# Side-chain preferences of a nanobody at an LprI-like domain

A glutamate on one of the target's helices, salt-bridged to two binder arginines at once, stood out in the starting complex. The target was a lysozyme inhibitor LprI-like N-terminal domain-containing protein from Roseobacteraceae, and the binder was a nanobody of 121 residues. Every structure and every effect on binding described here came from computation, and none from experiment.

Target sequence: MRALIIPLALMAAPSAAQEIVFDPSPVEICLSVHRNDDRTPDCVGAAAETCMEQTDGGYSTVGMAKCTNAETDEWDRLLNAEYQALRAELEEADARFGGGIDRSDAIRDAQRAWIAFRDADCMAKYAQYQDGTIRTTIGTICHLTHTARRTLELRGMREGLDGDL

Starting nanobody: QVQLQESGGGLVQAGGSLRLSCAASGRTSLILIMGWYRQAPGKERELVATITRDGITNYADSVRGRFTIARDNAKNTVYLQMNSLNPEDTAVYYCNARRVRLSTLEFEDYWGQGTQVTVSS

Predicted complex (target, then binder):
């Protein structure tokens, strides 16, 4: 079951028609100022918006989608790092405390369910619109928001473990 | 923050035509829907027309066939061509822009200050 959380890298391979100017630094900063809050921080989307401003054609439908997906890819990289660290910490807790609870398996199953939910939720939002530009924009933002929020949630779980373990 | 500047209002005789323009400035990325609303004295603001980024239009029944909305995405500008005007079209016309917020997937509405259209008989 090792490989199934490895994201399909939406590597922002630029199309031949458009190369984006993307700096992931605002994502790292956004994660570092996490406040253990259940709201999506306002800093989510900042790297994508800077990318749109700095990229020729960045405000076109294609440019907005590429810049938004590039931020999602950085959040996805961080999500996988948080997930792997959390799994390792929970495996250690399972070995140390035992007791018939498989903490590591529970978070694996939760992450699989979250992936399925994200995909279904974003499809449901996508389907509410008739216009192809709106649909594309809603779909890409939905993936950004879900991925960023889940990254923050997993980090919060790790911080909770530090207090309990 | 988005700012909207309307122009093209004025006084016109019944049967005449006007063309309204509205230019968006500021954070114009992710403005997905633009439109025109109007408010006559003593009445509630009502929809006139909307247009999506891909050009899908919606018109109030009272203006269908007489008014045409168009959008220039490169200039972040929306236009309303008003033909066959009658005195009941007299109102303040407001530009609207609906922007999506990346962090929350919520729409934000922005409004111009309005431009007066007066149709005399």
């Amino acid at each position: 079951m090792r490989a199934l959380i490895i994201p399909l890298a939406l590597m922002a391979a630029p199309s031949a028609a458009q190369e984006i100017v993307f700096d992931p630094s605002p994502v790292e900063i956004c994660l570092s100022v996490h406040r253990n809050d259940d709201r999506t921080p306002d800093c989510v989307g900042a790297a994508a918006e800077t990318c749109m401003e700095q990229t020729d054609g960045g405000y076109s439908t294609v440019g907005m989608a590429k810049c938004t997906n590039a931020e999602t890819d950085e959040w996805d990289r961080l999500l996988n790092a948080e997930y792997q660290a959390l799994r390792a910490e929970l495996e250690e807790a399972d070995a140390r405390f035992g007791g018939g609870i498989d903490r590591s398996d529970a978070i694996r199953d939760a992450q699989r369910a979250w992936i399925a939910f994200r995909d279904a939720d974003c499809m449901a939002k996508y389907a509410q619109y008739q216009d192809g530009t709106i649909r594309t924009t809603i779909g890409t933002i939905c993936h950004l928001t879900h991925t960023a929020r889940r990254t923050l949630e997993l980090r919060g779980m790790r911080e909770g473990l530090d207090g309990d373990l | 923050q988005v700012q909207l500047q309307e122009s093209g209002g004025g006084l016109v005789q019944a049967g005449g035509s006007l063309r309204l323009s509205c230019a968006a400035s500021g954070r114009t990325s992710l403005i997905l829907i633009m439109g025109w609303y109007r408010q006559a004295p003593g009445k509630e603001r009502e929809l006139v027309a909307t247009i999506t980024r891909d050009g899908i239009t919606n018109y109030a029944d009272s203006v269908r066939g007489r008014f045409t909305i168009a959008r220039d995405n490169a200039k972040n500008t929306v236009y309303l061509q008003m033909n066959s005007l009658n005195p009941e079209d007299t109102a303040v016309y407001y530009c609207n822009a609906r922007r999506v917020r990346l962090s929350t997937l919520e729409f934000e509405d922005y409004w111009g200050q309005g431009t007066q259209v007066t149709v005399s008989s």

Residues are numbered sequentially along each chain, not by an antibody scheme. The glutamate was the target's Glu49, and its partners were Arg27 and Arg99, in the binding loops CDR1 and CDR3. All swaps were made in the nanobody, and each variant was compared with its parent, the best design at that point.

## CDR3 and its surroundings

The first variant combined Leu32→Ile in CDR1 with Phe107→Tyr in CDR3, and computed binding went down. Ile32 kept the contact with the target's Thr137 and added Met64, while Tyr107 lay against Ile138 instead of Tyr129. Elsewhere, the backbone of the binder's Leu102 lost its hydrogen bond to the target's Thr145. That loss may have contributed, but neither swap could be blamed individually, and both were dropped.

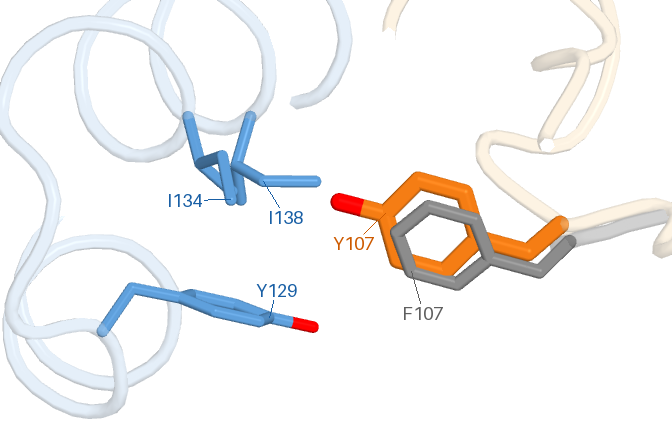
Phe107→Tyr near the target's Tyr129, Ile134 and Ile138, with the old side chain in gray, the new one in orange and target residues in blue. Dashes in these pictures mark polar contacts in a single prediction; only those that persist from model to model count as bonds in the text.

Leu102→Pro, in CDR3, was predicted to be beneficial. Proline retained the contact with the target's Gly45 and the backbone hydrogen bond to Thr145, although it no longer reached Ile141, which the binder's Leu30 now touched. Because its ring restricts the backbone, proline may have held the loop in a shape suited to this surface. This variant became the parent.

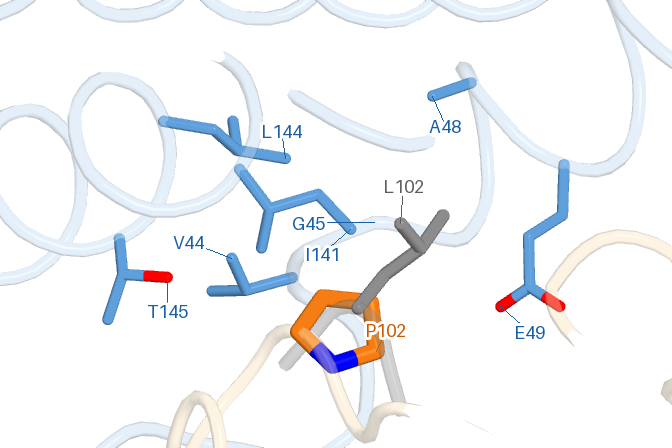
Leu102→Pro beside the target's Gly45, Ile141 and Thr145.

With Phe107→His, the modelled interaction got weaker. Phenylalanine had rested against the target's Tyr129 and Ile138 in this parent. Histidine stayed on Tyr129 and formed a hydrogen bond with it, but lost Ile138. The new bond apparently did not compensate for placing a more polar ring on a hydrophobic patch, and Phe107 was kept.

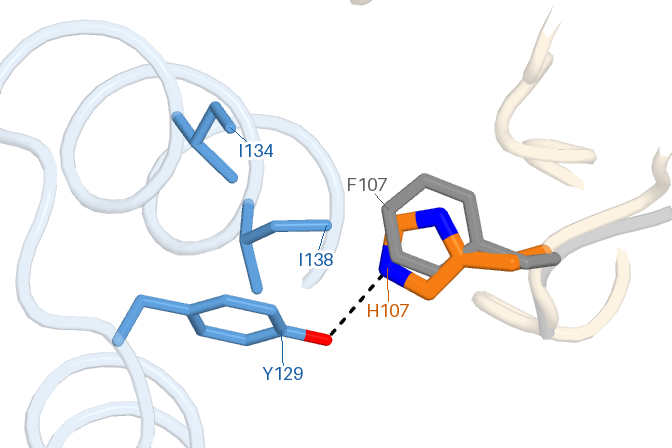
Phe107→His with the target's Tyr129, Ile134 and Ile138.

Arg101→Pro and Ser103→Gly, made together in CDR3, sent computed binding sharply down. Arg101 had formed a salt bridge with the target's Asp42, while Ser103 had hydrogen-bonded to Asp42, touched Thr40 and made a backbone hydrogen bond to Arg149. The replacements only grazed the target. Removing both partners of the Asp42 carboxylate was a plausible cause, though proline and glycine could also have altered the loop's shape. Neither was retained.

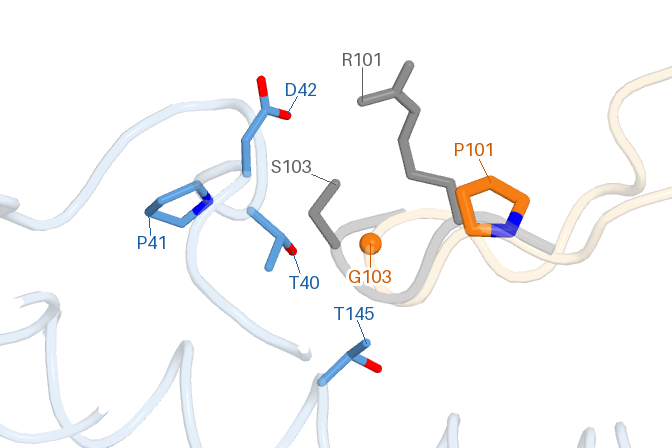
Arg101→Pro and Ser103→Gly near the target's Thr40, Pro41, Asp42 and Thr145.

## CDR1 and CDR2 around Met52, Met64 and Thr133

A variant carrying Leu30→Phe in CDR1 and Arg53→Leu in CDR2 outperformed the parent in silico. Phe30 kept leucine's contacts with the target's Glu49, Met52 and Ile141 and extended to Met64. Leu53 also touched Met64, exchanging arginine's contacts with Tyr59 and Thr133 for one with Ser60. The framework residue Asn73 gained a hydrogen bond to the backbone of the target's Tyr59. Methionines pack well against aromatic and aliphatic groups, so either swap could have helped, and both were carried forward.

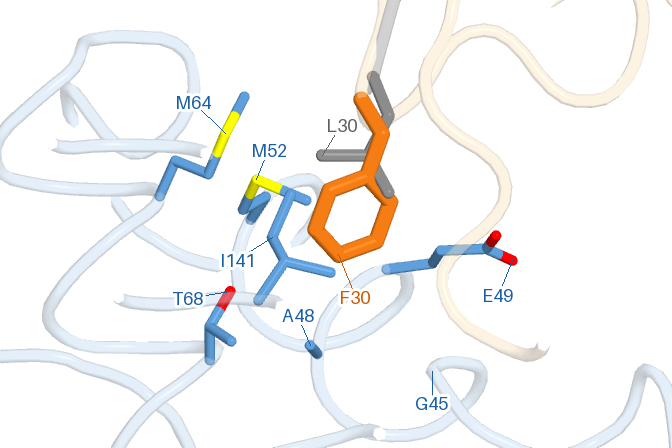
Leu30→Phe among the target's Glu49, Met52, Met64 and Ile141.

Pairing Arg27→Lys in CDR1 with Leu105→Asn in CDR3 was predicted to be neutral. Lysine lost arginine's salt bridge to the target's Glu49 and its hydrogen bond to the Asp42 backbone. Leu105 had lain against Lys125, Ile138, Ile141 and Cys142; asparagine kept the last two and hydrogen-bonded to the Ile138 backbone. The new bond may have offset the losses, or the lost contacts may have mattered little. The parent was unchanged.

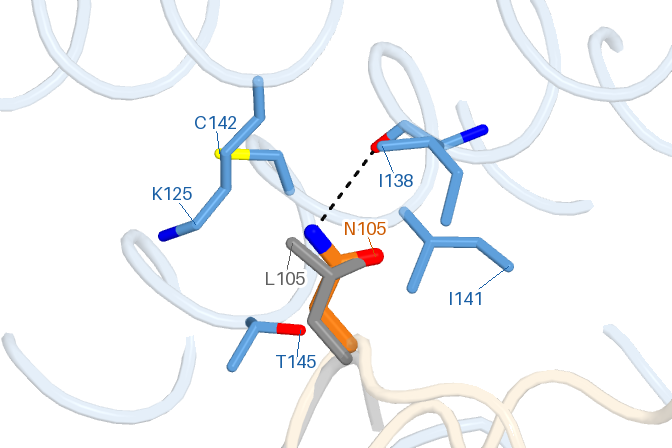
Leu105→Asn beside the target's Lys125, Ile138, Ile141 and Cys142.

When Phe30→Trp was combined with Asp54→Asn in CDR2, the modelled interaction became weaker. The larger ring added contacts with the target's Gly45 and Ala48 and a hydrogen bond to Thr68. Asn54, however, kept only the hydrogen bond to Thr133, losing those that aspartate had made to the side chain and backbone of Thr61. The bond between the binder's Asn73 and the target's Tyr59 also disappeared. Either tryptophan's bulk or the loss of the carboxylate could have been responsible, and both swaps were discarded.

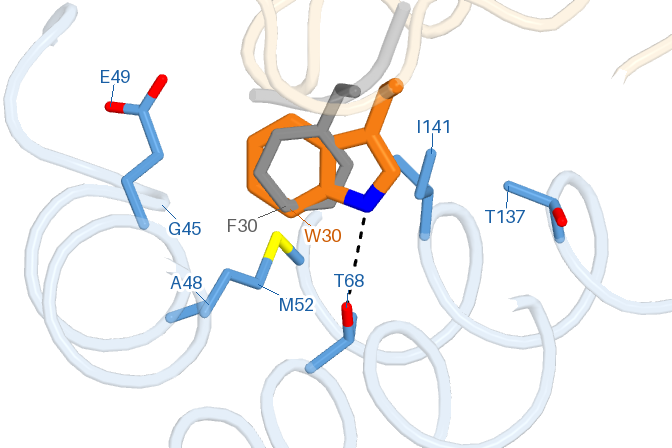
Phe30→Trp with the target's Gly45, Ala48, Met52 and Thr68.

Ile33→Phe in CDR1, together with Asp54→Leu, underperformed in silico. Phe33 touched only the target's Ile134, as isoleucine had. Leu54 rested on Thr133, but its side chain could not hydrogen-bond to either Thr133 or Thr61, and the binder's Asn73 again lost its bond to Tyr59. The two variants lacking Asp54 thus suggested that this threonine pair preferred a carboxylate, although neither isolated the effect. The parent was retained.

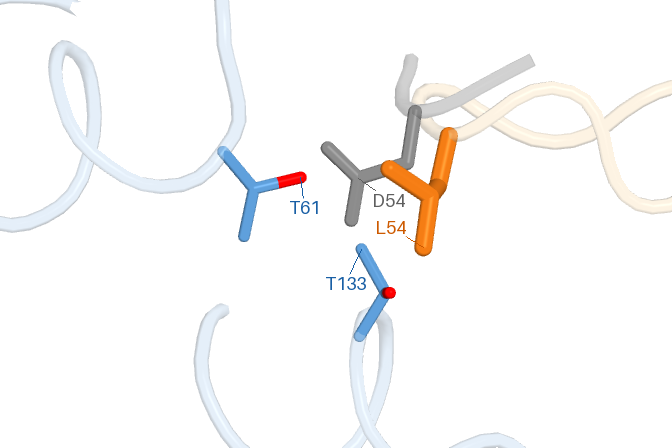
Asp54→Leu facing the target's Thr61 and Thr133.

Ile33→Thr on its own left computed binding essentially unchanged. The smaller, more polar threonine gave up the contact with the target's Ile134 and found no stable replacement, which implied that this contact had contributed little. The swap was not adopted from this variant.

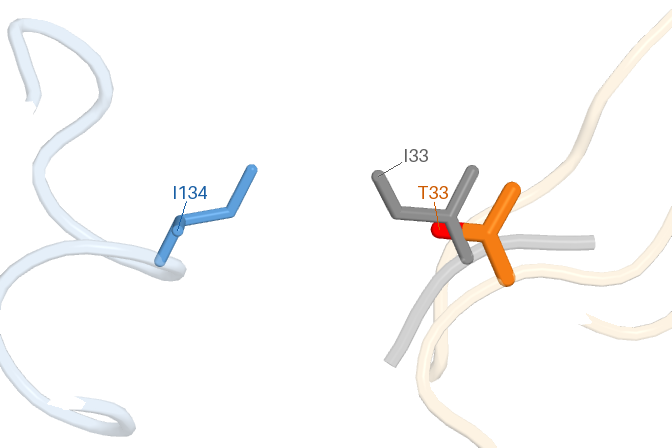
Ile33→Thr near the target's Ile134.

With Ser29→Pro and Ile33→Thr together in CDR1, computed binding went up. Serine had touched only the target's Glu49, whereas proline lay against Glu49, Met52, Glu53 and Tyr59. The neighbouring binder residue Thr28 gained a hydrogen bond to Tyr59, and Thr33 again made no lasting contact. Since Ile33→Thr alone had been neutral on the same parent, the gain most likely came from proline, which offered a nonpolar ring and probably stiffened the loop. Both swaps entered the new parent.

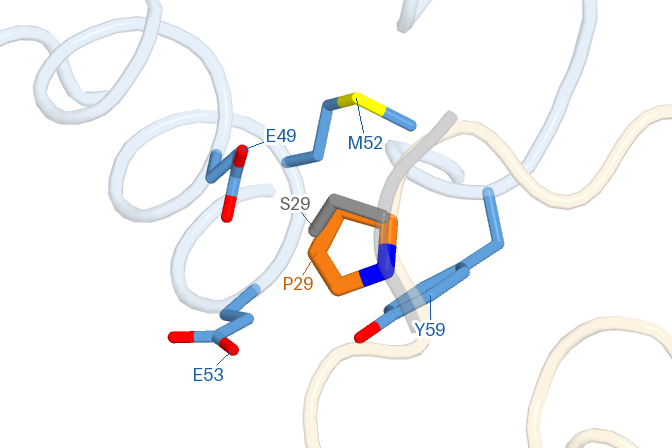
Ser29→Pro against the target's Glu49, Met52, Glu53 and Tyr59.

## The contacts at Gly45, Tyr59 and Ile141

The reversion Pro102→Leu was predicted to be deleterious. Leucine regained the target's Ile141 and kept both the Gly45 contact and the backbone bond to Thr145, but the binder's Phe107 lost touch with Ile138. Proline had now been favored in two backgrounds despite touching less of the target, consistent with an effect on loop shape. It stayed in the parent.

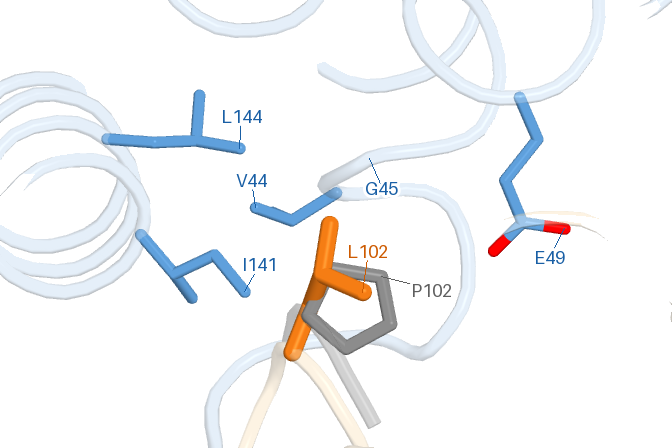
Pro102→Leu beside the target's Gly45, Glu49 and Ile141.

Thr28→Met, in CDR1, made the modelled interaction weaker. Methionine could not replace threonine's hydrogen bond to the target's Tyr59 and only brushed Tyr59 and Met64. The binder's Pro29 also lost contact with Met52 and Glu53, although Arg27 gained a salt bridge to Glu53. The long side chain may have disturbed the seating of the loop, and it was not kept.

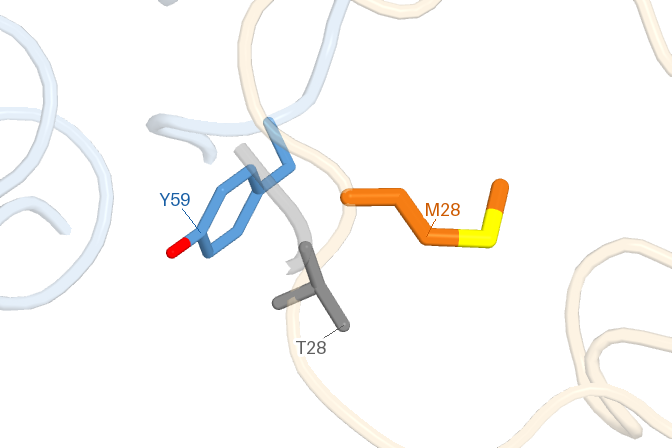
Thr28→Met next to the target's Tyr59.

A variant with Thr28→Ile and Leu105→Asn performed about as well as the parent in silico and did not replace it. Ile28 also lacked the hydrogen bond to the target's Tyr59, Asn105 exchanged leucine's contacts for one with Thr145, and the binder's Arg27 lost its salt bridge to Glu49. The contacts did not explain why these losses were tolerated. Isoleucine shares threonine's branching close to the backbone, so shape may have mattered more at position 28 than the hydroxyl did.

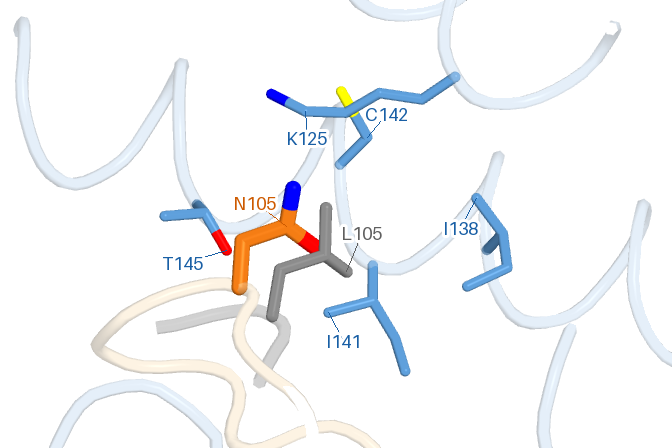
Leu105→Asn near the target's Ile141, Cys142 and Thr145.

The double swap Ser103→Trp and Leu105→Trp was predicted to be strongly deleterious. Serine had engaged the target's Thr40 and Asp42, and leucine had lain against Lys125, Ile138, Ile141 and Cys142. The variant could not be placed reliably on the target, so its contacts were unknown. Two bulky rings may have crowded CDR3, but this remained a conjecture, and both were rejected.

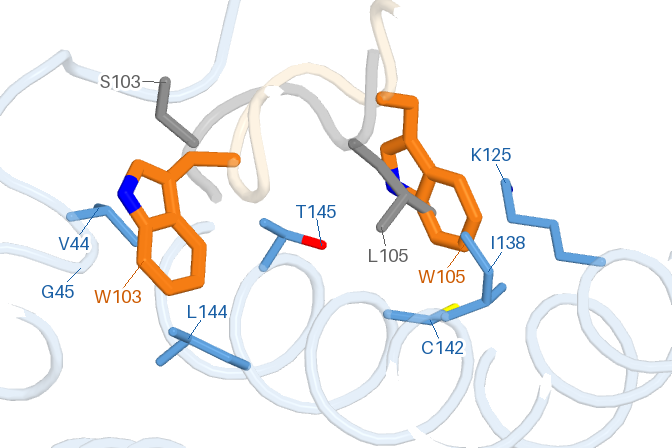
Ser103→Trp and Leu105→Trp with the target's Val44, Lys125, Ile138 and Thr145.

For Leu105→Met with Phe107→Leu, computed binding barely moved. Met105 kept the target's Lys125, Ile141 and Cys142 and traded Ile138 for Thr145, while Leu107 kept Tyr129 and traded Ile138 for Ile134. Both positions remained hydrophobic, and the result suggested that position 107 did not need an aromatic ring. The parent was kept.

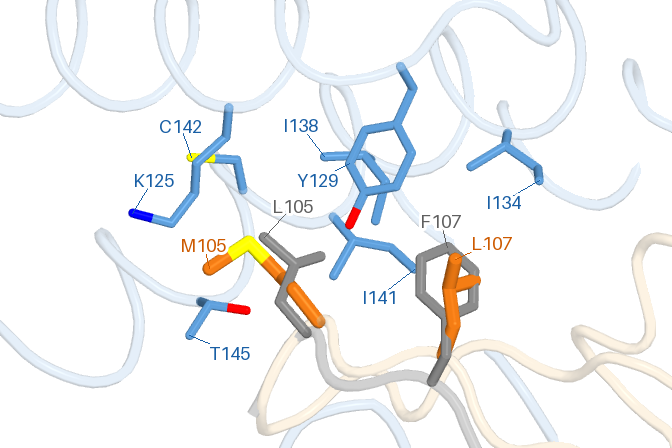
Leu105→Met and Phe107→Leu among the target's Lys125, Tyr129, Ile134, Ile138 and Ile141.

## The interface as a whole

The best design carried Ser29→Pro, Leu30→Phe, Ile33→Thr, Arg53→Leu and Leu102→Pro. It outperformed the starting nanobody by a wide margin in silico, and its interface was predicted with confidence.

Final nanobody: QVQLQESGGGLVQAGGSLRLSCAASGRTPFILTMGWYRQAPGKERELVATITLDGITNYADSVRGRFTIARDNAKNTVYLQMNSLNPEDTAVYYCNARRVRPSTLEFEDYWGQGTQVTVSS

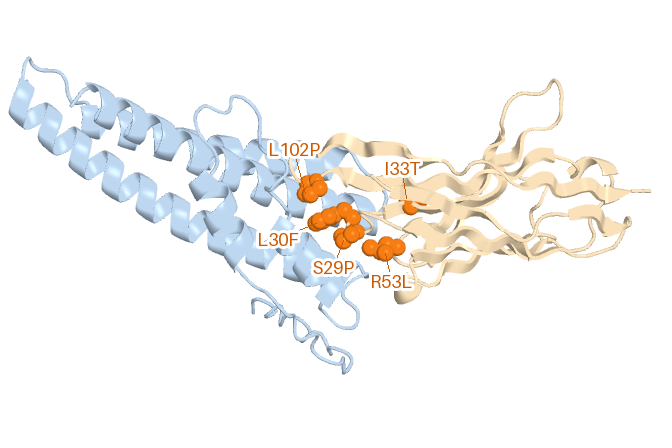
The final complex, with the target in pale blue, the binder in pale orange and the side chains that differ from the start as orange spheres.

The predictions favored compact, rigid residues at two binder positions: proline at 29, against the target's Met52 and Tyr59, and proline at 102, beside Gly45. They also favored Phe30, spanning Met52, Met64 and Ile141, together with Leu53, and a nonpolar residue at 107 against Tyr129. The polar contacts most worth preserving appeared to be those of Arg101 and Ser103 with the target's Asp42, and of Asp54 with Thr61 and Thr133, though these were tested only in double swaps. Position 33 accepted threonine, position 105 accepted asparagine or methionine in paired swaps, and the salt bridge from Arg27 to Glu49 seemed dispensable.

The predictions argued against methionine at 28, leucine at 102 and histidine at 107 and, with less certainty about the individual swaps, against tryptophan at 30, 103 or 105. Overall they favored well-shaped loops that set moderately sized nonpolar side chains on the target's helices while keeping polar partners for its Asp42, Thr61 and Thr133.